# Mutating a minibinder against a Brassicales C2 domain-containing protein

The target is a C2 domain-containing protein from Brassicales.

Target sequence: MEDLVGLLRIRVKRGMNLVSRDSQSSDPFVVVTMGSQTLKTHRVENNCNPEWNDELTLAFNDHNQPVILEVYDKDTFTSHDKMGDAEIDIRPFLEIQAMGLQDLPDGTEVKRVKPSTDNCLAQESRIAFSNGKIVQDMVLKLRNVESGDVEIQIEWISVP

Starting minibinder: QSEFERKLAEFRRLLEELKALRRENEGDEELRELLEVAEQLERQMNNPDYDDDDFFFDDDDDDDGYEATIQTLNDRIQFARKILEHYRRRRRQ

This is the structural model for those sequences.
């Protein structure tokens, strides 16, 4: 049985300009997976710009498993239609978290991660110090879909 | 009683121990936050959407899906146990 290293909390804030196939609007919800863990947000009915503001918390046991975000439409005629996906690249966050930074002023920017071919960022992502810990804000550009972005924030929960 | 039910019951028992620990340490904001996380983890196991058959797994999922669910519970149990061990060690010192 693998030892727990910590918890990765992902606040799934909102979707922006999500697609719809079967109606004027969608009933979107988000699924996040990491290895065998699968967590989902509540559904926001009839909205292509949903505000979920759900916190999904993953156990982190090793560094090799990708964190995948998928958006689904809960349509009355189909069980689910996929509205895009993205990988959440947590490597820069984990590197900074491992530095053990302490006693920085709130709002101190520690690192800025640029969009690249190696990540799903729609814009520059900020890793900053907040309330005694680091957080990273991300806007993810969804793949496999004509349009749509998802805004999230990640943070680490240390196990004493 | 299934392995899932036994593990879920163990996690819930640990949550009650954490609640008792919290009551003994009302001013400890770190413990309050850790308990809130643990309670959120338990609610995620009870969410009706979490059990939606259209979504999580094929209902025909074999031992692999069951094993993944058990591993998730084991991770959450480990989280609760580490908190309890940490604070109980502090009291003995």
């Amino acid at each position: 049985m693998e030892d727990l290293v910590g918890l990765l909390r992902i606040r799934v804030k909102r979707g922006m300009n999500l697609v719809s196939r079967d109606s004027q609007s969608s009933d979107p919800f988000v699924v996040v997976t990491m290895g065998s863990q699968t967590l989902k947000t509540h559904r926001v009915e009839n909205n292509c710009n949903p505000e979920w503001n759900d916190e999904l918390t993953l156990a982190f046991n090793d560094h090799n498993q990708p964190v995948i975000l998928e958006v689904y439409d809960k349509d009355t005629f189909t069980s689910h239609d996929k509205m895009g996906d993205a990988e959440i690249d947590i490597r820069p966050f984990l590197e900074i978290q491992a530095m053990g930074l302490q006693d920085l002023p709130d709002g101190t920017e520690v690192k800025r991660v640029k969009p690249s071919t190696d990540n799903c960022l729609a814009q520059e992502s900020r890793i900053a110090f907040s309330n005694g810990k680091i957080v990273q804000d991300m806007v993810l550009k969804l793949r496999n879909v004509e349009s749509g972005d998802v805004e999230i924030q990640i943070e680490w929960i240390s196990v004493p | 009683q299934s392995e899932f039910e036994r593990k879920l019951a163990e996690f819930r028992r640990l949550l009650e121990e954490l609640k008792a620990l919290r009551r003994e340490n009302e001013g400890d904001e770190e413990l309050r936050e850790l308990l809130e996380v643990a309670e959120q983890l338990e609610r995620q196991m009870n969410n009706p959407d979490y059990d939606d058959d259209d979504f999580f797994f094929d209902d025909d999922d074999d031992d692999d899906g069951y094993e993944a669910t058990i591993q998730t519970l084991n991770d959450r149990i480990q989280f609760a146990r580490k908190i309890l061990e940490h604070y109980r060690r502090r009291r003995r010192q």

Every structure and outcome here is computed: a prediction, rather than a laboratory measurement, decides how each candidate fares.

1. The first candidate carries Leu34→Tyr, in the binder's second helix, and predicted binding is improved. Leucine rests against Pro160, the last residue of the target sequence. Tyrosine keeps that contact and adds a hydrogen bond to the backbone of target Ser158. An aromatic ring is a good partner for proline, and the hydroxyl offers a polar group that leucine lacks, which probably explains the gain. Binder Phe55 loses its contact with target Phe29, but the candidate comes out ahead and becomes the running best.

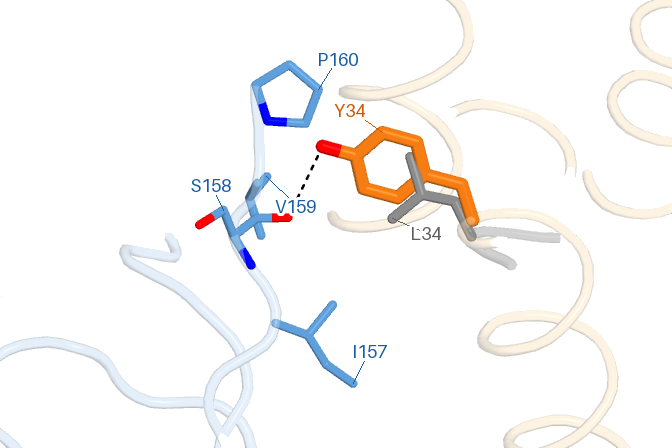
Leu34→Tyr beside target Ile157, Ser158, Val159 and Pro160, with the old side chain in gray, the new one in orange and target residues in blue. Each close-up shows one of several predicted models, with close polar atoms joined by dashes; only those that persist from model to model count as bonds in the text.

2. Asp49→Asn in helix 2, Phe57→Val in the loop after it and Thr72→Val in helix 3 together leave predicted binding unchanged. Binder Asp49 has a salt bridge to target Arg43 and a backbone hydrogen bond to target Lys40, and the neutral asparagine holds neither. Position 57 has no stable contact in either form. Val72 settles against target Gln37 and Leu39, whereas threonine only grazes Gln37. Binder Gln78 also loses its hydrogen bond to the backbone of target Leu4. Gains and losses may cancel, and the mutations are not kept.

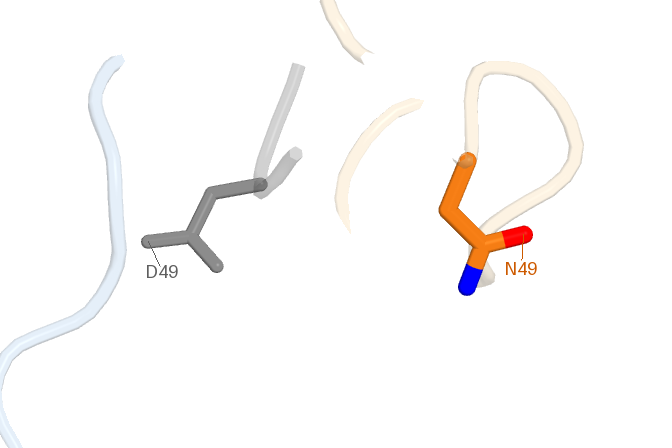
Asp49→Asn, with the old binder laid onto the new pose and no target residue near enough to draw.

3. With Pro48→Gln in helix 2, plus Thr72→Val and Ile83→Val in helix 3, the design ranks higher. Proline has no lasting contact, but Gln48 lies against target Leu39 and hydrogen-bonds to the backbone of target Lys40. Val72, with a methyl in place of threonine's hydroxyl, again meets target Gln37 and Leu39, and Val83 sits more closely on target Pro160 than isoleucine does. Binder Gln44 gains contact with target Glu55 and hydrogen bonds to target Thr57, while the salt bridge from binder Asp49 and the bond from binder Gln78 to target Leu4 disappear. The credit cannot be divided, though Val72 brought no net gain with different partners in candidate 2. All three mutations enter the running best.

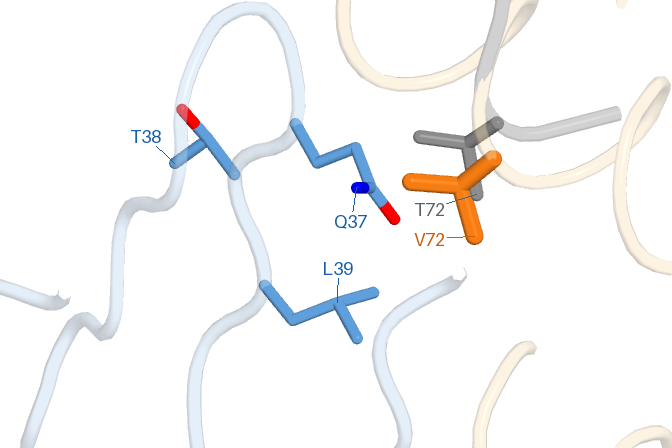
Thr72→Val with target Gln37, Thr38 and Leu39.

4. Asn47→Val, in helix 2, is predicted to be harmless. Both residues hydrogen-bond through their backbone to target Lys40 and touch target His42, and valine also reaches target Thr41. A main-chain bond needs no particular side chain, which may be why the swap is tolerated. Target Lys40 does lose its salt bridge with binder Asp54 and its contact with binder Phe56. With no net gain, Asn47 stays.

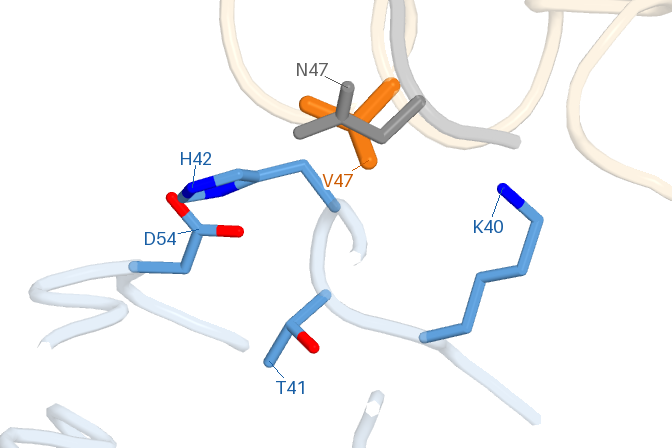
Asn47→Val among target Lys40, Thr41, His42 and Asp54.

5. Predicted binding is also unchanged by Ala68→Asp in helix 3. Alanine brushes target Ser36, Gln37 and Thr38, while aspartate leans on Ser36 without finding a partner for its charge. Nearby bonds reshuffle: binder Gln40 switches from target Arg9 to target Thr57, binder Gln44 leaves target Glu55 for Leu39, and binder Gln78 regains the backbone of target Leu4. This looks like an exchange of comparable contacts, and the running best keeps its alanine.

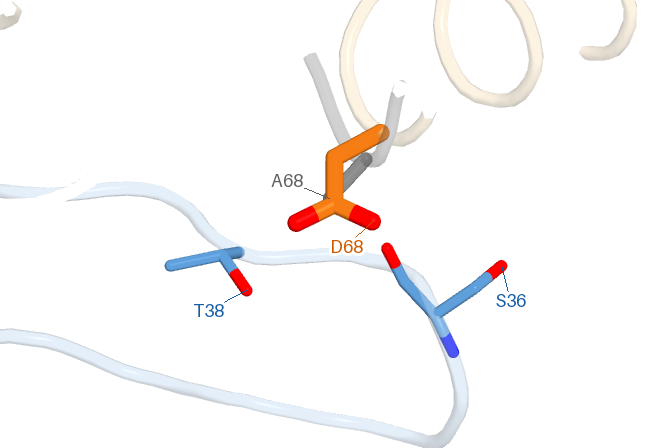
Ala68→Asp next to target Ser36 and Thr38.

6. Three arginines arrive together, Gln40→Arg and Leu41→Arg in helix 2 and Lys82→Arg in helix 3, and predicted binding is sharply reduced. In the running best, Gln40 hydrogen-bonds to target Arg9, Leu41 rests on target Thr57, and Lys82 pairs with target Asp3 while lying along Val159. The candidate cannot be placed on the target with any confidence, so its contacts are unknown. Arg40 might be repelled by target Arg9, and Arg41 might force a bulky charge into a spot that suits leucine. Neither idea is tested alone, and the whole set is discarded.

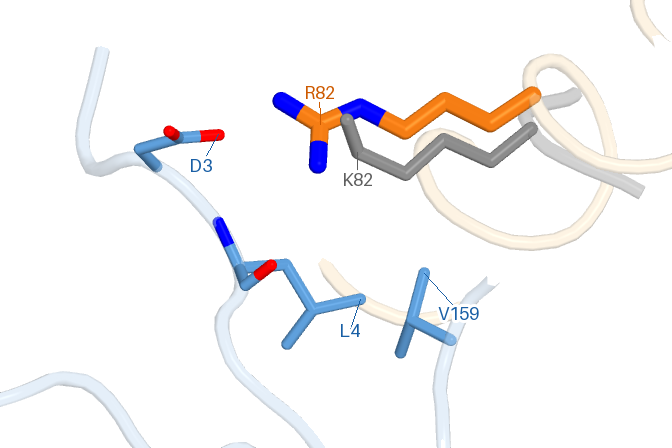
Lys82→Arg with target Asp3, Leu4 and Val159, the variant laid onto the earlier design's pose.

7. The next candidate combines Asn47→Leu in helix 2, Phe55→Glu in the loop and Val72→Gln in helix 3, and it ranks level with the running best. Leu47 loses the backbone bond to target Lys40 and only skims that patch. Neither residue at position 55 holds a steady contact in this pose. Gln72 trades valine's packing on target Gln37 and Leu39 for a hydrogen bond to the backbone of target Thr38, so a polar residue seems workable here too. Binder Gln40 and Gln44 let go of target Arg9 and Glu55, respectively, while Gln44 picks up target Leu39 and binder Gln78 bonds to target Leu4. Nothing is carried forward.

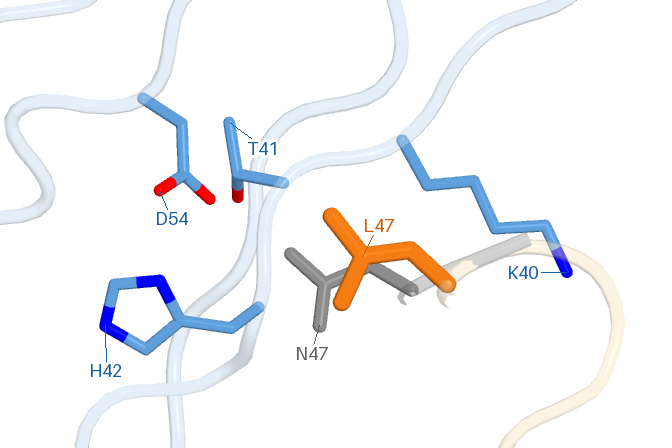
Asn47→Leu alongside target Lys40, Thr41, His42 and Asp54.

8. Asp53→Gln, in the binder's acidic loop, makes no difference to predicted binding. The backbone of Asp53 hydrogen-bonds to target Lys74, which the glutamine only just reaches, and binder Phe56 slips off target Lys40. Giving up both a charge and a hydrogen bond at no apparent cost suggests that this contact contributes little. Asp53 remains.

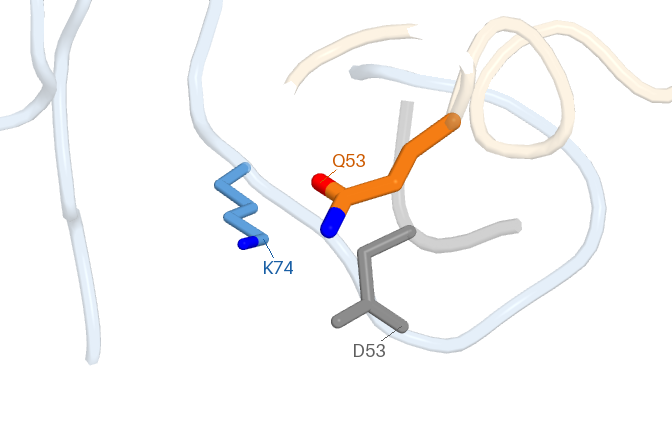
Asp53→Gln near target Lys74, with the old binder laid onto the new pose.

9. For Gln40→Ile in helix 2, the prediction is neutral. Isoleucine cannot make glutamine's hydrogen bond to target Arg9 and has only glancing contact with that residue and target Glu55. Binder Phe56 again loses target Lys40. The bond to Arg9 therefore looks dispensable, and its loss alone is unlikely to explain candidate 6. The running best retains Gln40.

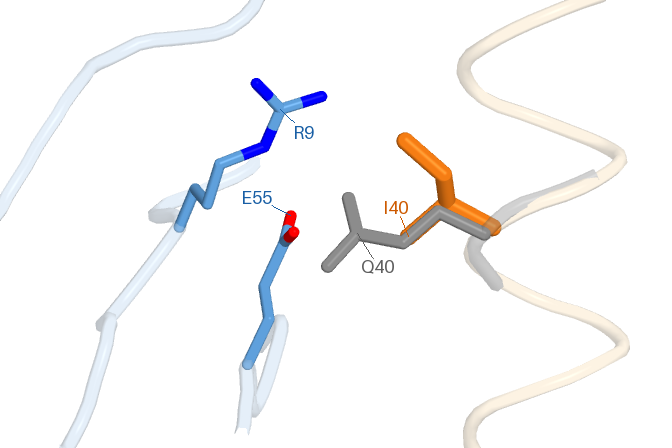
Gln40→Ile facing target Arg9 and Glu55.

10. Ala68→Gly, in helix 3, is predicted to be helpful. Where alanine makes light contact with target Ser36, Gln37 and Thr38, glycine forms a backbone-to-backbone hydrogen bond with Thr38, on a target strand. Removing the methyl probably lets the two main chains approach each other. That reading fits the aspartate of candidate 5, which neither made this bond nor helped. Binder Gln78 also bonds to the backbone of target Glu2 and binder Lys82 gains target Leu4, although binder Asp54 loses its salt bridge to target Lys40. Glycine usually costs a helix some stability, but here the trade appears worthwhile, and this is the new running best.

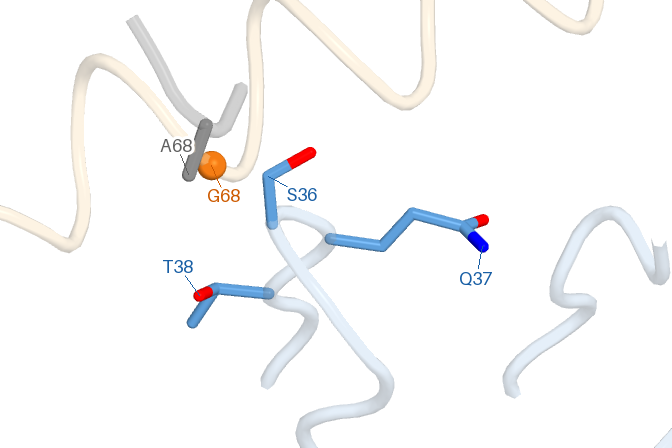
Ala68→Gly against target Ser36, Gln37 and Thr38.

11. Shortening a helix 3 side chain with Gln71→Ala leaves predicted binding where it was. Both residues sit against target Ser36, and no other contact changes. The part of the residue nearest the backbone apparently supplies what is needed, with the amide adding little. The mutation is not adopted.

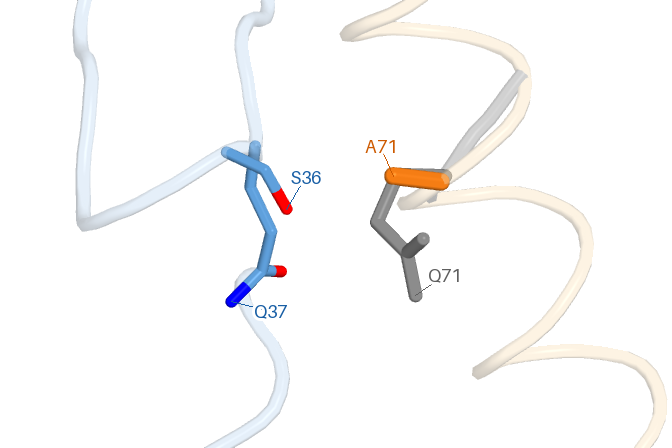
Gln71→Ala beside target Ser36 and Gln37.

12. Val37→Ile and Asn46→Ile in helix 2 come with Thr69→Leu and Gln78→Val in helix 3, and predicted binding is improved. Ile37 keeps the contact with target Ile157 using a larger nonpolar side chain, while position 46 stays clear of the target. Leu69 gives up threonine's hydrogen bond to the backbone of target Thr38 and only brushes Thr38 and Leu39. Val78 drops the bond to target Glu2 but nestles against target Met1 as well as Leu4. Elsewhere, binder Phe79 gains target Ile157, Tyr34 regains its bond to target Ser158 and Gln71 reaches target Gln37, while binder Asn47 loses its bond to target Lys40. Better hydrophobic packing around the target's two chain ends is a plausible cause, though no single mutation can be credited. All four join the running best.

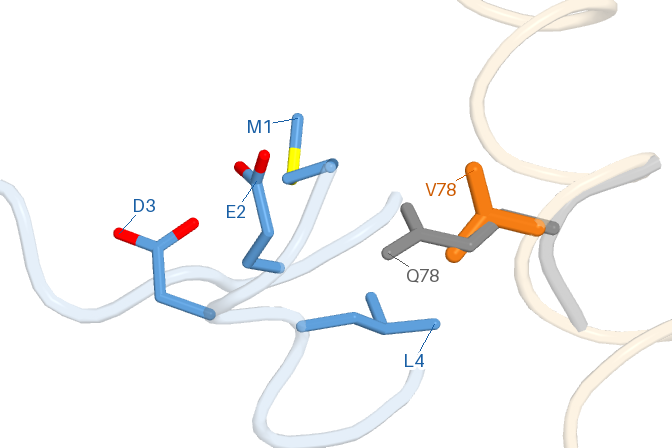
Gln78→Val with target Met1, Glu2, Asp3 and Leu4.

13. A candidate with Asp53→Glu in the loop, and Lys82→Ile and His86→Phe in helix 3, ranks about the same as the running best. Asp53 now lies against target Phe29, whereas glutamate just grazes target Lys74. Ile82 keeps lysine's contacts with target Leu4 and Val159 and adds Pro160, and Phe86 replaces one ring on target Pro160 with another. Binder Phe79, meanwhile, loses target Val159. The packing seems redistributed more than strengthened, and the set is left behind.

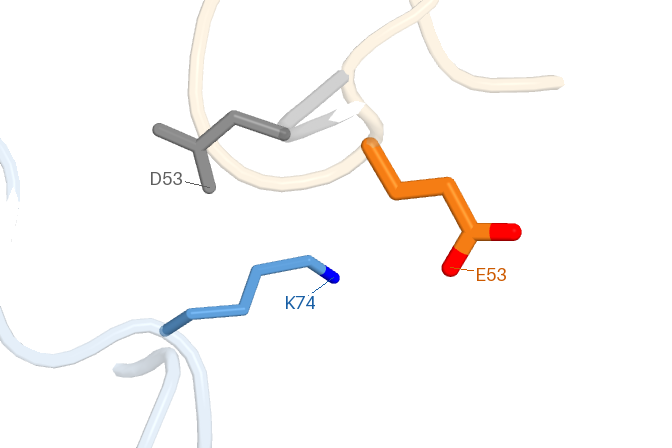
Asp53→Glu near target Lys74, with the old binder laid onto the new pose.

14. Gln71→Ala returns on the updated running best and is again predicted to be harmless. Glutamine now touches both target Ser36 and Gln37, and alanine preserves both contacts. The same result in two backgrounds strengthens the inference that a small side chain is enough here. Gln71 stays in place.

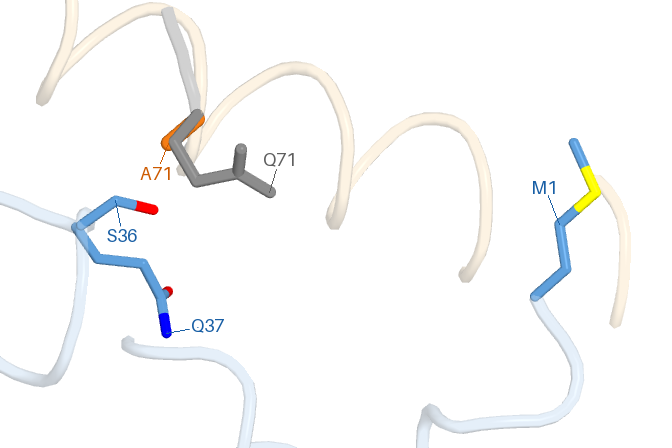
Gln71→Ala with target Met1, Ser36 and Gln37.

15. On its own, Lys82→Ile leaves predicted binding unchanged. Isoleucine covers target Leu4 and Val159, as lysine does, and extends to Pro160. Lysine's long carbon chain probably already serves as a hydrophobic surface, so its charge is not required and the extra contact buys little. The running best keeps Lys82.

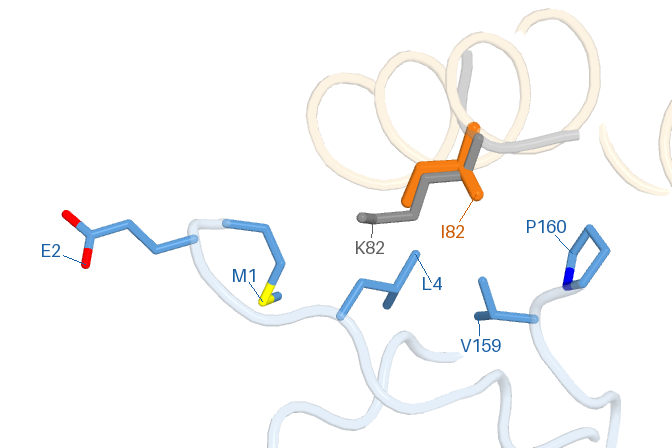
Lys82→Ile among target Met1, Glu2, Leu4, Val159 and Pro160.

16. Ala38→Val in helix 2 has no appreciable effect on the ranking. Neither side chain makes a stable contact with the target, so the added bulk has nothing there to grip. A backbone hydrogen bond appears between binder Phe55 and target His80, far from the mutation, with no evident benefit. Ala38 is retained.

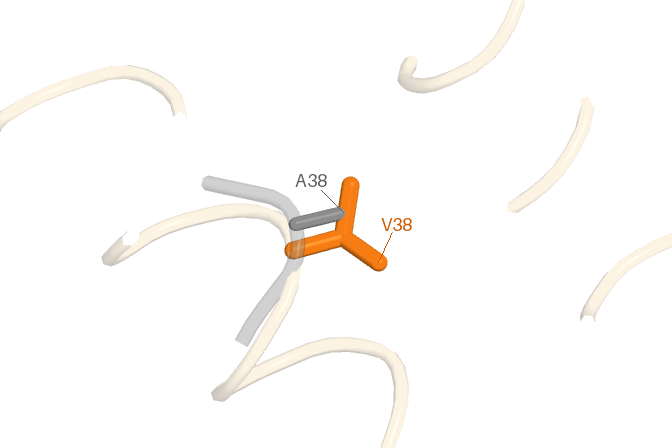
Ala38→Val, with no target residue close enough to draw.

17. Taken together, Asn25→Ala in the loop before helix 2 and Asp75→Gly and His86→Phe in helix 3 are predicted to be harmless. Position 25 is away from the interface in both forms. Asp75 presses on target Met1 and Ala59, while glycine leaves only faint contact with those residues and Leu4. Phe86 stays on target Pro160, and binder Asp52 loses its salt bridge to target Arg43. Unlike Gly68, this glycine gains no backbone bond, which may be why no benefit shows. None of these mutations is kept.

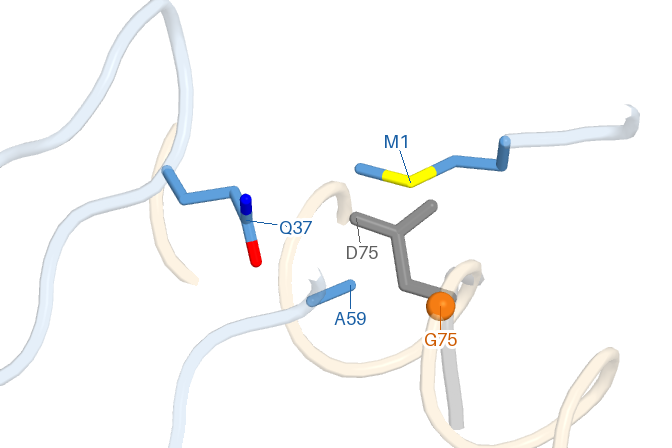
Asp75→Gly near target Met1, Gln37 and Ala59.

18. With Tyr34→Trp and Gln48→Glu in helix 2 and Phe55→Ile in the loop, the candidate ranks lower. Trp34 keeps the hydrogen bond to target Ser158 and the contact with Pro160, but no longer packs against Ser158. Glu48 loses glutamine's whole hold on target Leu39 and Lys40, perhaps because a carboxylate cannot donate a hydrogen bond to a backbone carbonyl as an amide can. Ile55 leaves target Phe29, Val31 and Lys40 for Thr78, Ser79 and His80. Binder Gln44, Asp52 and Phe79 also lose contacts, and new ones from binder Tyr50, Asp54 and Phe56 evidently do not compensate. The changes at 48 and 55 are the likelier causes, but neither is isolated, and the running best stands.

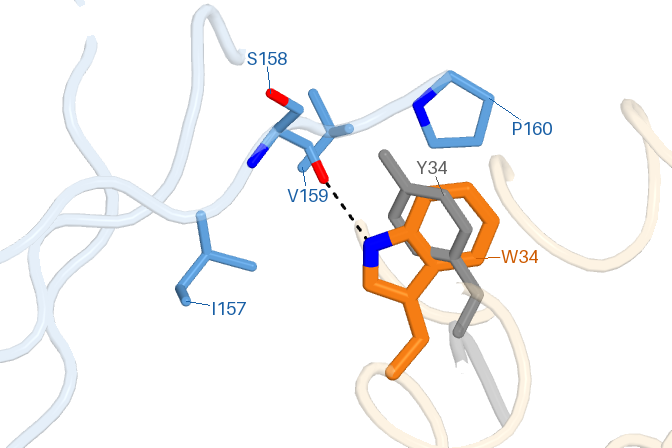
Tyr34→Trp beside target Ile157, Ser158, Val159 and Pro160.

The best design overall is candidate 12, which carries Leu34→Tyr, Val37→Ile, Asn46→Ile, Pro48→Gln, Ala68→Gly, Thr69→Leu, Thr72→Val, Gln78→Val and Ile83→Val. It ranks far above the starting design, and its interface is predicted with confidence.

Final sequence: QSEFERKLAEFRRLLEELKALRRENEGDEELREYLEIAEQLERQMINQDYDDDDFFFDDDDDDDGYEGLIQVLNDRIVFARKVLEHYRRRRRQ

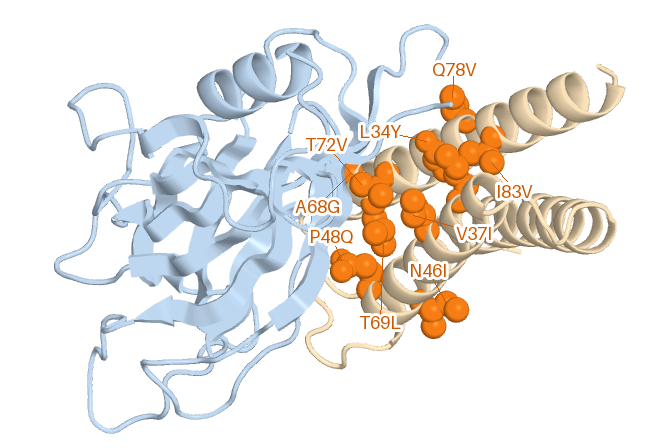
The final complex, with the target in pale blue, the binder in pale orange and the side chains that differ from the start as orange spheres.

The predictions favor a binder that covers the hydrophobic patch formed by the target's two ends, comprising Met1, Leu4, Leu7, Ile157, Val159 and Pro160. Binder Phe79 sits at its center, flanked by branched nonpolar side chains at 37, 78 and 83. Position 82 can be lysine or isoleucine, and either histidine or phenylalanine seems to serve at 86. Tyrosine at 34 has direct support from a single mutation, pairing a ring on target Pro160 with a hydrogen bond to the backbone of Ser158.

Along the target strand from Gln37 to Lys40, the predictions favor a close approach and hydrogen bonds to the main chain. Glycine at binder position 68 is the clearest case, and glutamine at 48 has support from combined mutations. Valine fits at 72 without being clearly essential, and binder Phe55 and Phe56 add aromatic cover around target Phe29, Val31 and Leu39. Binder Leu41 and Gln44 hold the strand bearing target Thr57.

The combinations to avoid are arginines at binder positions 40, 41 and 82, and Trp34 with Glu48 and Ile55, although the culprit within each set is unknown. Little predicted gain comes from the substitutions tried at 38, 47, 53 and 71, and the salt bridges of the acidic loop come and go without tracking the outcome.